User: What surface does this minibinder cover on its target, a multi-ubiquitin domain-containing protein from Bradyrhizobium?

Target: MSDHQHEVRIHIDQKPLHSPNPTTGADLYDLGQVPEGKVLYKEVVGDQEGQLVRIDSPTIHLTEDEHFHSGDAPEKHYIIIVNTDPVVVDHDVLTFDELVKIAFPVLPTGTDPEFTVSFEHAKSIPHHGDLPQGGSVTVKKHGTIFDVDHTNRS

Starting binder: QPTAEEVFRIYSRRIEAAGGNRKQLLIQLARFAIEFVEGGGTEREFRRKLQQILGEITSLSEELKRYLFDFFVLVAQDELEEAAEAAAQ

Predicted structure:
């Protein structure tokens, strides 16, 4: 009996539920029957959207009568710089071909251009360098910088 | 690892030397933000130092200075968040 699991009462989508404490993100999502494509938010005073609860969190400490709700996932957007211009993208892995298209939406005519891509402040390793054709870079939320240029083959 | 103050001295000169060269300016500002945080700088200190550096570049419009300030504060915040996440793991 002294090894009895402690449970706390919480509220998910206004339904009272009992959870072990501590718990995991995955267990909390299961307990709340969070709909596919939705995510769980912990309700925080003064924060209308709430604090995102990650499904992959290994440990979540609960307080009696905490409130959670399911909602739409936060919109992913990343602000990168391409040829000194800010660009908003909705994914963090950018390919060589994508960066070329961002930089030159209309390809030069009457030539056989060869493109080069260099980068700074990437999340992936290496954090700076040249991106080979067919490669990709994982960008940071803000400030990954790309320089995309082209030449004609000689 | 240089301290945040040493990073500020180094990059202050590099950023000023870049002047109106926008590509080099962006590269040096990004490196400044990263290394300032790695050197133990706080967001408040970074804001103050960044404003000082940008204010000394006479070739930039005030609109561009404001944009660069706001953007690179976000970069520093991201670096601080990453550092905090790494320490928690």
């Amino acid at each position: 009996m002294s090894d009895h699991q402690h449970e706390v009462r919480i509220h998910i989508d206004q339904k009272p539920l009992h959870s072990p404490n501590p718990t995991t993100g995955a267990d909390l999502y299961d307990l709340g029957q969070v709909p596919e494509g939705k995510v769980l938010y912990k309700e925080v005073v003064g924060d209308q959207e709430g604090q995102l609860v990650r499904i992959d969190s290994p440990t979540i400490h609960l307080t009696e009568d905490e409130h959670f709700h399911s909602g739409d996932a936060p919109e992913k957007h990343y602000i990168i710089i391409v040829n000194t211009d800010p660009v908003v993208v909705d994914h963090d892995v950018l390919t060589f071909d994508e960066l070329v298209k961002i930089a030159f939406p209309v390809l030069p005519t009457g030539t056989d251009p060869e493109f080069t891509v260099s980068f700074e402040h990437a999340k992936s390793i290496p954090h700076h360098g040249d991106l080979p054709q067919g490669g990709s870079v994982t960008v940071k939320k803000h400030g990954t910088i790309f320089d995309v240029d082209h030449t004609n083959r000689s | 690892q240089p301290t945040a103050e040493e990073v500020f001295r180094i990059y202050s000169r590099r950023i000023e030397a870049a002047g109106g060269n926008r590509k080099q300016l962006l590269i040096q500002l990004a490196r400044f933000a990263i290394e300032f945080v790695e050197g133990g700088g706080t967001e408040r200190e970074f804001r103050r130092k960044l404003q000082q550096i940008l204010g000394e570049i006479t070739s930039l419009s005030e609109e561009l200075k404001r944009y660069l300030f706001d953007f690179f504060v976000l970069v520093a915040q991201d670096e601080l968040e990453e550092a905090a996440e790494a320490a928690a793991q």

Model: It covers a patch of strands and loops. Binder helix 2 lies against the target's Ile81, Thr84, Glu120, His121 and Asp147. Helix 4 shares Ile81 and His121, and also meets target Ile79, Pro86 and the loop from Lys140 to Gly143. All structures and outcomes here are computed, not measured.

User: With that design as the parent, how does I27L+D78N fare?

Model: It ranks far worse, and no reliable bound arrangement emerges. In the parent, binder Ile27 rests against target Glu120, while binder Asp78 touches target Lys141 and hydrogen-bonds to the backbone and side chain of His142. Leucine changes the branching and asparagine removes a charge that may strengthen those bonds, so either replacement could be responsible.

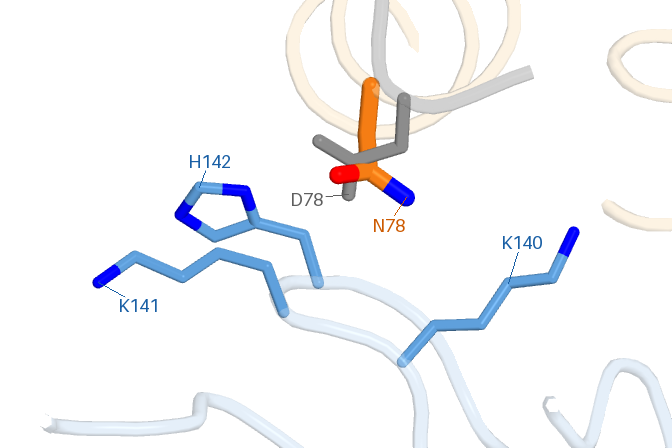
D78N beside target Lys140, Lys141 and His142, with the old side chain gray, the new one orange and target residues blue. Each close-up shows one of several predicted models, with close polar atoms joined by dashes; the text counts only contacts that most of the models share.

User: What about E82R?

Model: This mutant is expected to be a much weaker binder. Glu82, on helix 4, forms a salt bridge with target Lys140, and with arginine there the binder's placement becomes uncertain. Turning an attraction into a repulsion is the likely cause.

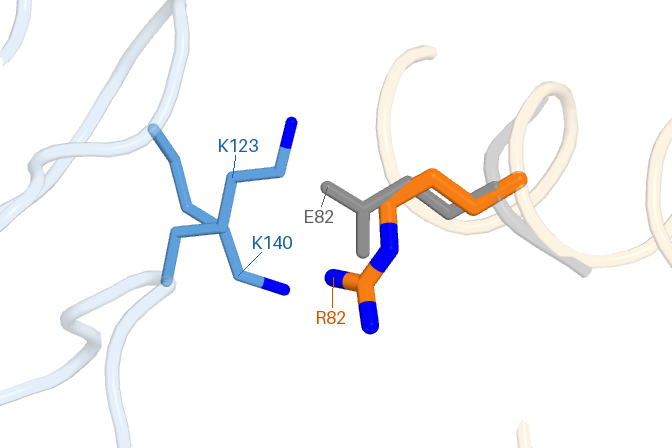
E82R laid onto the parent's pose, with target Lys123 and Lys140.

User: And K23L?

Model: It is far superior by the score and becomes the parent. Lys23, on helix 2, lies against target Asp147 and forms a salt bridge with it; leucine keeps the contact without the bridge. Perhaps the charge pair does not repay the cost of stripping water from a flexible lysine and holding it still. Leucine also suits a helix well.

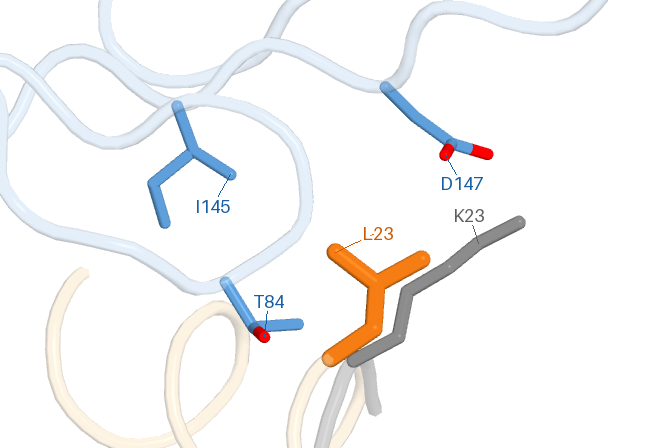
K23L among target Thr84, Ile145 and Asp147.

User: How does I27N+F71W compare?

Model: The pair is predicted to be severely damaging, leaving no dependable pose. Binder Phe71 sits among target Ile79, Ile81, His142 and Gly143, where tryptophan may be too bulky. Asparagine at 27 also gives up the nonpolar surface that meets target Glu120, and the two effects cannot be separated.

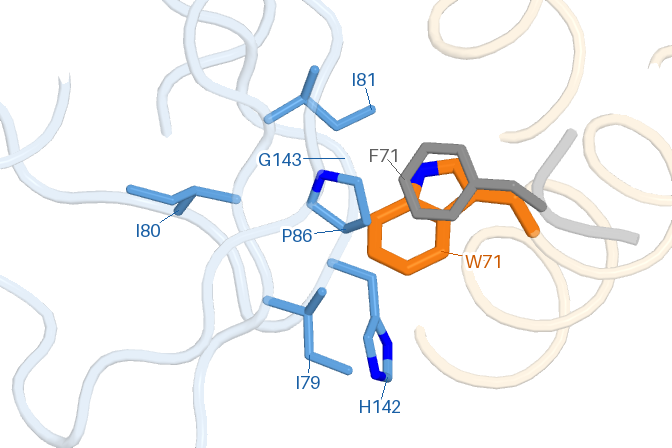
F71W with target residues including Ile79, Ile81, His142 and Gly143.

User: What does L23R do?

Model: It ranks worse, so leucine stays. Arginine restores the salt bridge to target Asp147, and binder Arg22 gains a hydrogen bond to the backbone of target Thr84. Target His121 picks up binder Arg31 but loses Val75. Both positive side chains thus trail leucine despite pairing with Asp147, which suggests that nonpolar contact is worth more here.

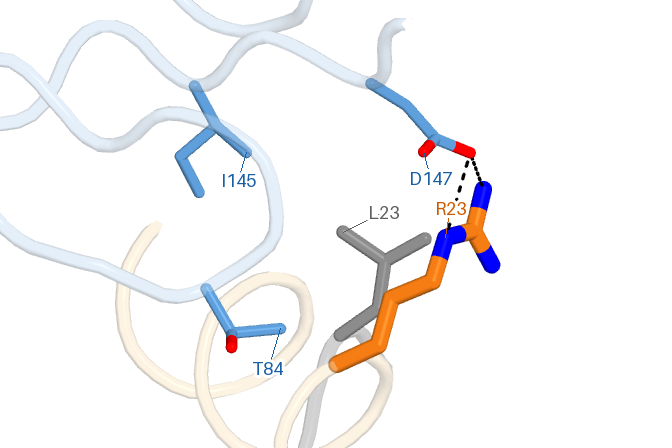
L23R near target Thr84, Ile145 and Asp147.

User: And L23N+F71E?

Model: This mutant is far inferior by the score and cannot be placed with confidence. It alters both the leucine against target Asp147 and the ring against target Ile79 and Ile81. Burying a carboxylate beside isoleucines is probably costly, though the asparagine may contribute too.

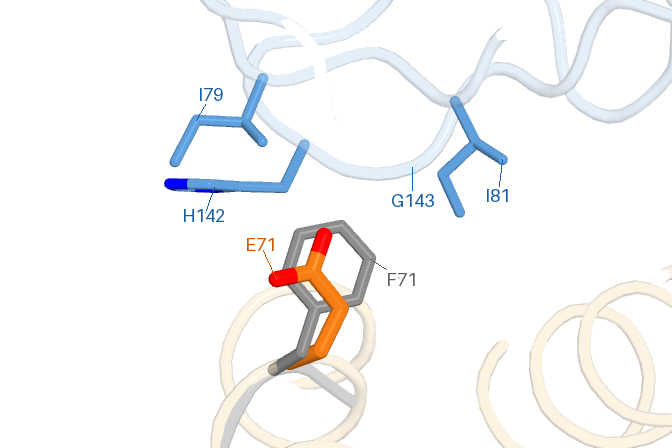
F71E laid onto the parent's pose, with target Ile79, Ile81, His142 and Gly143.

User: What happens with I27T+E79F?

Model: A much weaker binder is expected, with no trustworthy pose. In the parent, Glu79 on helix 4 makes a second salt bridge to target Lys140, which phenylalanine cannot supply. Threonine meanwhile offers target Glu120 a smaller, more polar partner than Ile27. Either change could matter.

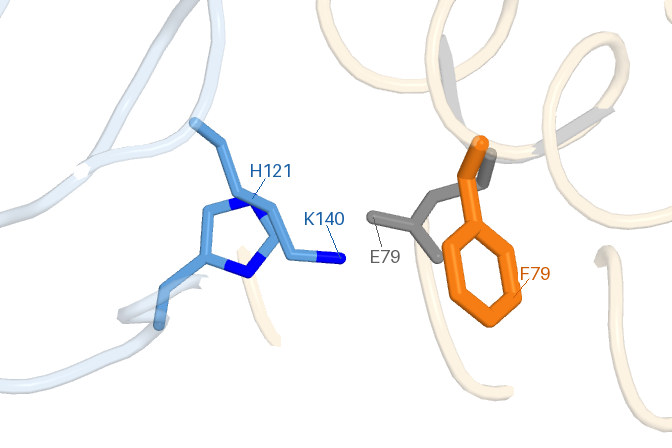
E79F superposed on the parent's pose, with target His121 and Lys140.

User: How about G19A+F72Y?

Model: It ranks better, and both replacements pass into the parent. Position 19, on helix 1, has no lasting contact with the target before or after. Phe72 has none either, and Tyr72 only grazes target Ile81. The contacts explain little; alanine may steady its helix, but neither replacement is assessed alone.

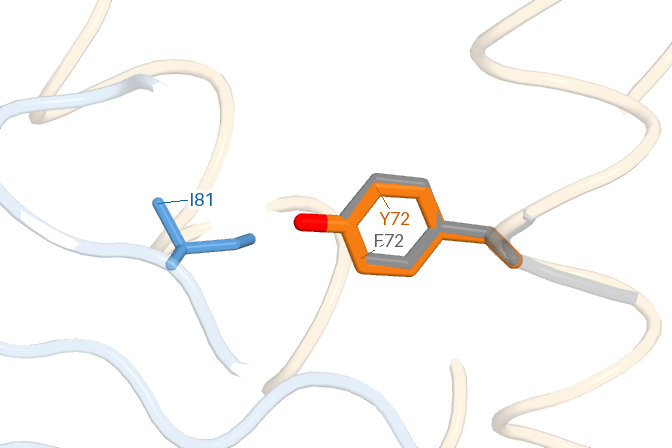
F72Y beside target Ile81.

User: And A30V+E82K?

Model: These are predicted to be very damaging together. Binder Ala30 touches target His121, and valine reaches Ile145 as well. Lys82 gives up the salt bridge and sets a positive charge near target Lys140. Elsewhere, binder Tyr67 gains target Pro86 and binder Val75 loses His121. Repulsion would agree with E82R, although valine may share the blame.

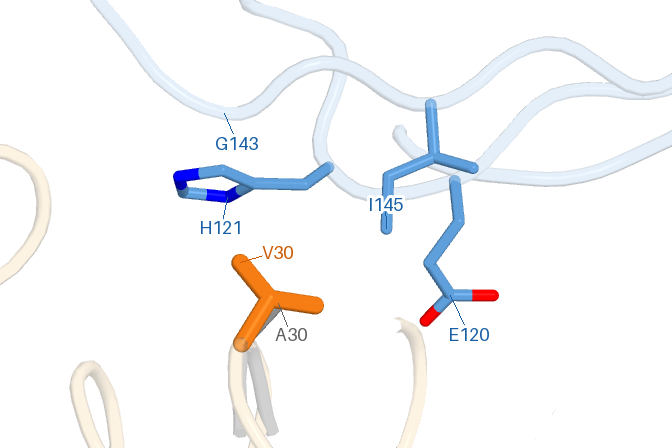
A30V among target Glu120, His121, Gly143 and Ile145.

User: What does E82Y give?

Model: It is inferior by the score. Tyrosine still lies against target Lys140 but cannot form the salt bridge, and binder Val75 again loses target His121. Touching the lysine apparently does not substitute for complementing its charge.

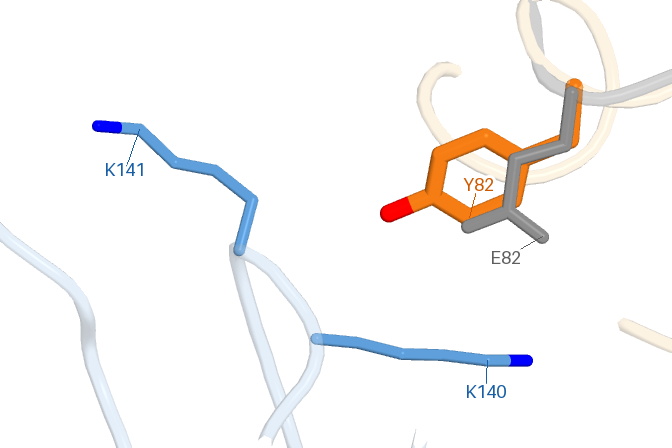
E82Y next to target Lys140 and Lys141.

User: How does I34T fare?

Model: This mutant is expected to be a stronger binder and takes over as the parent. Ile34, on helix 2, rests on target His121, whereas threonine hardly reaches it. A smaller, more polar neighbour may suit the histidine, but no new contact accounts for the gain.

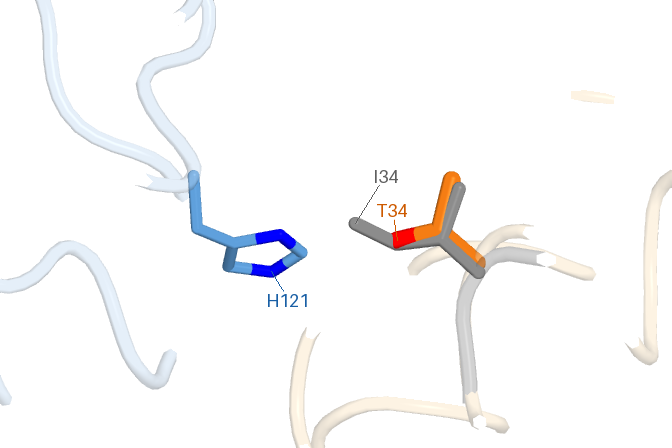
I34T beside target His121.

User: What about I27H+D78Y?

Model: It ranks far worse, and its position on the target is unresolved. Histidine puts a polar ring where Ile27 meets target Glu120. Tyrosine is probably too long to reproduce the hydrogen bonds from binder Asp78 to target His142. As with I27L+D78N, the loss cannot be assigned to one position.

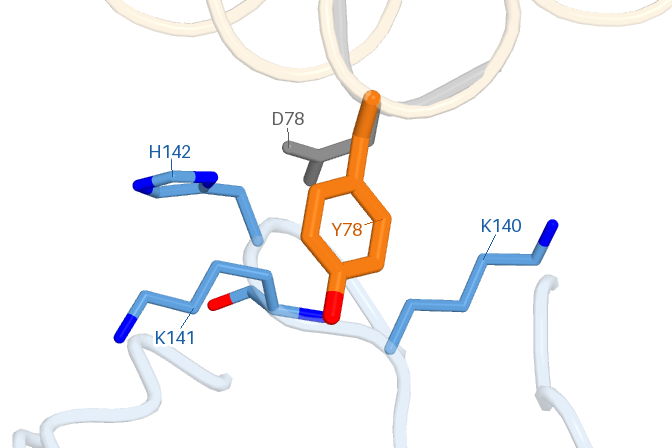
D78Y laid onto the parent's pose, with target Lys140, Lys141 and His142.

User: And I27V alone?

Model: It is predicted to be tolerated, ranking about level with the parent, which keeps Ile27. Valine preserves the contact with target Glu120. Both residues are nonpolar and branch next to the backbone, so isoleucine's extra carbon seems dispensable.

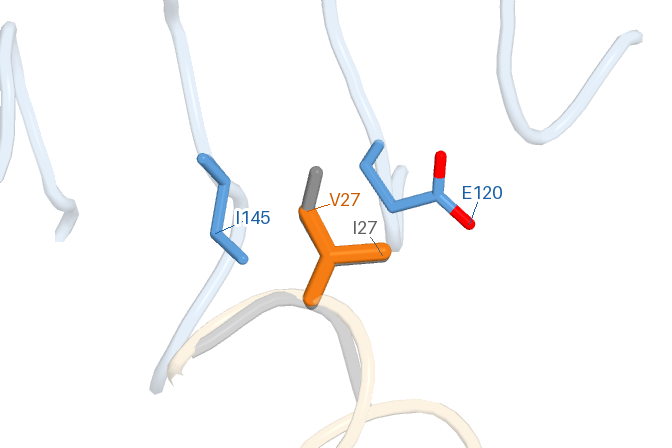
I27V near target Glu120 and Ile145.

User: What does A30E do?

Model: By the score it is far inferior. The binder adopts a different pose, in which Glu30 touches and hydrogen-bonds to target His142, replacing alanine's contact with His121. The original arrangement probably cannot accommodate a long, charged side chain at this point on helix 2.

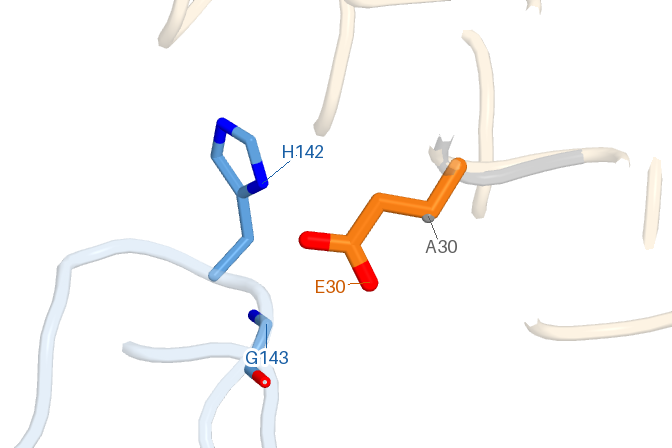
A30E with the parent laid onto the new pose, beside target His142 and Gly143.

User: And A30S?

Model: It ranks about the same, and the parent retains alanine. Serine lies against target His121 just as alanine does, suggesting that some polarity is acceptable while the side chain stays small.

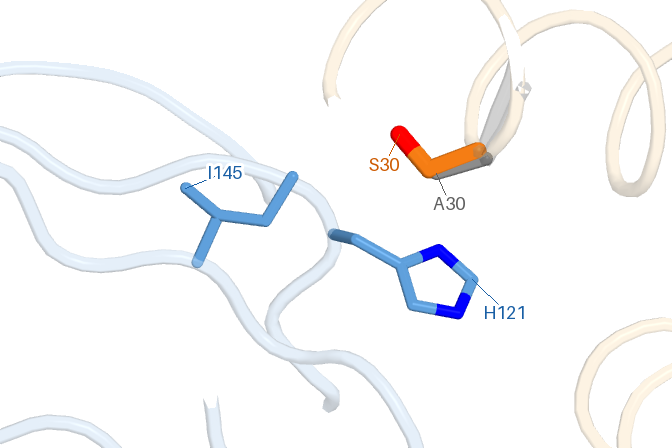
A30S near target His121 and Ile145.

User: How does F71Y+E82N compare?

Model: It is expected to be a weaker binder. Tyr71 keeps the ring's contacts and adds hydrogen bonds to the backbone of target Ile79 and Gly143, but Asn82 no longer holds target Lys140. Binder Tyr67 gains target Pro86, while binder Val75 loses target His121. The missing salt bridge would fit the other mutants at 82; the effect of Tyr71 alone is unknown.

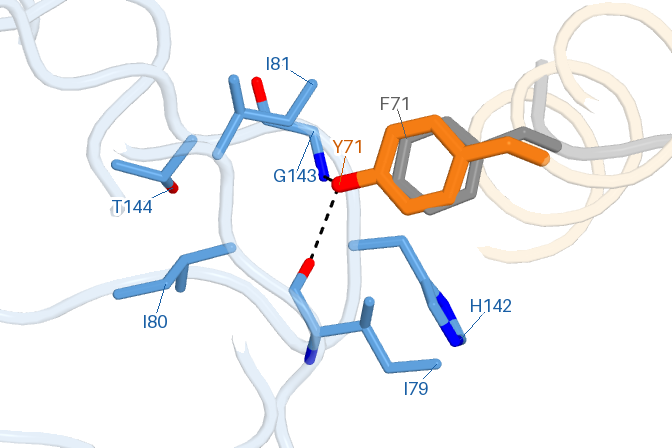
F71Y with target residues including Ile79, Ile81, His142 and Gly143.

User: Which design ranks highest overall?

Model: The one carrying G19A+K23L+I34T+F72Y. It ranks far better than the start, and its interface is predicted with confidence.

Its sequence is: QPTAEEVFRIYSRRIEAAAGNRLQLLIQLARFATEFVEGGGTEREFRRKLQQILGEITSLSEELKRYLFDFYVLVAQDELEEAAEAAAQ

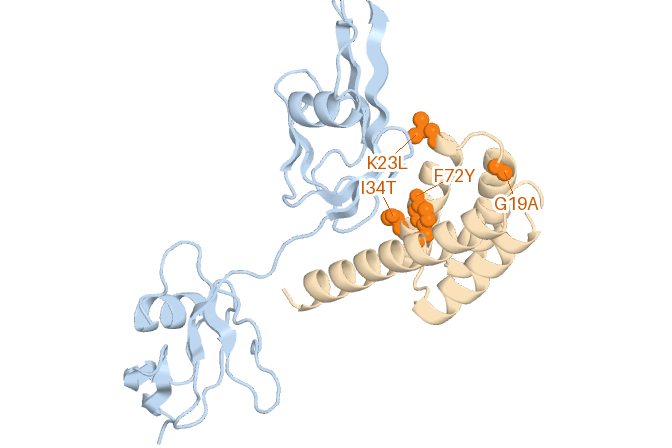
The whole final complex, with the target pale blue, the binder pale orange and the side chains that differ from the start as orange spheres.

User: What does this target want from a binder?

Model: On helix 4, the predictions favor acidic side chains facing the target's loop: Glu79 and Glu82 for Lys140, and Asp78 for His142. They also favor keeping aromatic Phe71 against target Ile79 and Ile81, with binder Leu74 and Val75 covering His142. The case is clearest for Glu82, since positions 71, 78 and 79 change only in double mutants, and 74 and 75 are never varied.

On helix 2, they favor leucine at 23, isoleucine or valine at 27, alanine or serine at 30, and threonine over isoleucine at 34. Binder Arg22 and Leu26 remain against target Thr84, and binder Arg31 pairs with target Glu120. Outside the main contacts, binder Ala19 and Tyr72 are favored as a pair.

The predictions argue against lysine or arginine at 23, glutamate at 30, and removing or reversing the negative charge at 82. An added salt bridge or hydrogen bond is not enough by itself to make a design rank better on this surface.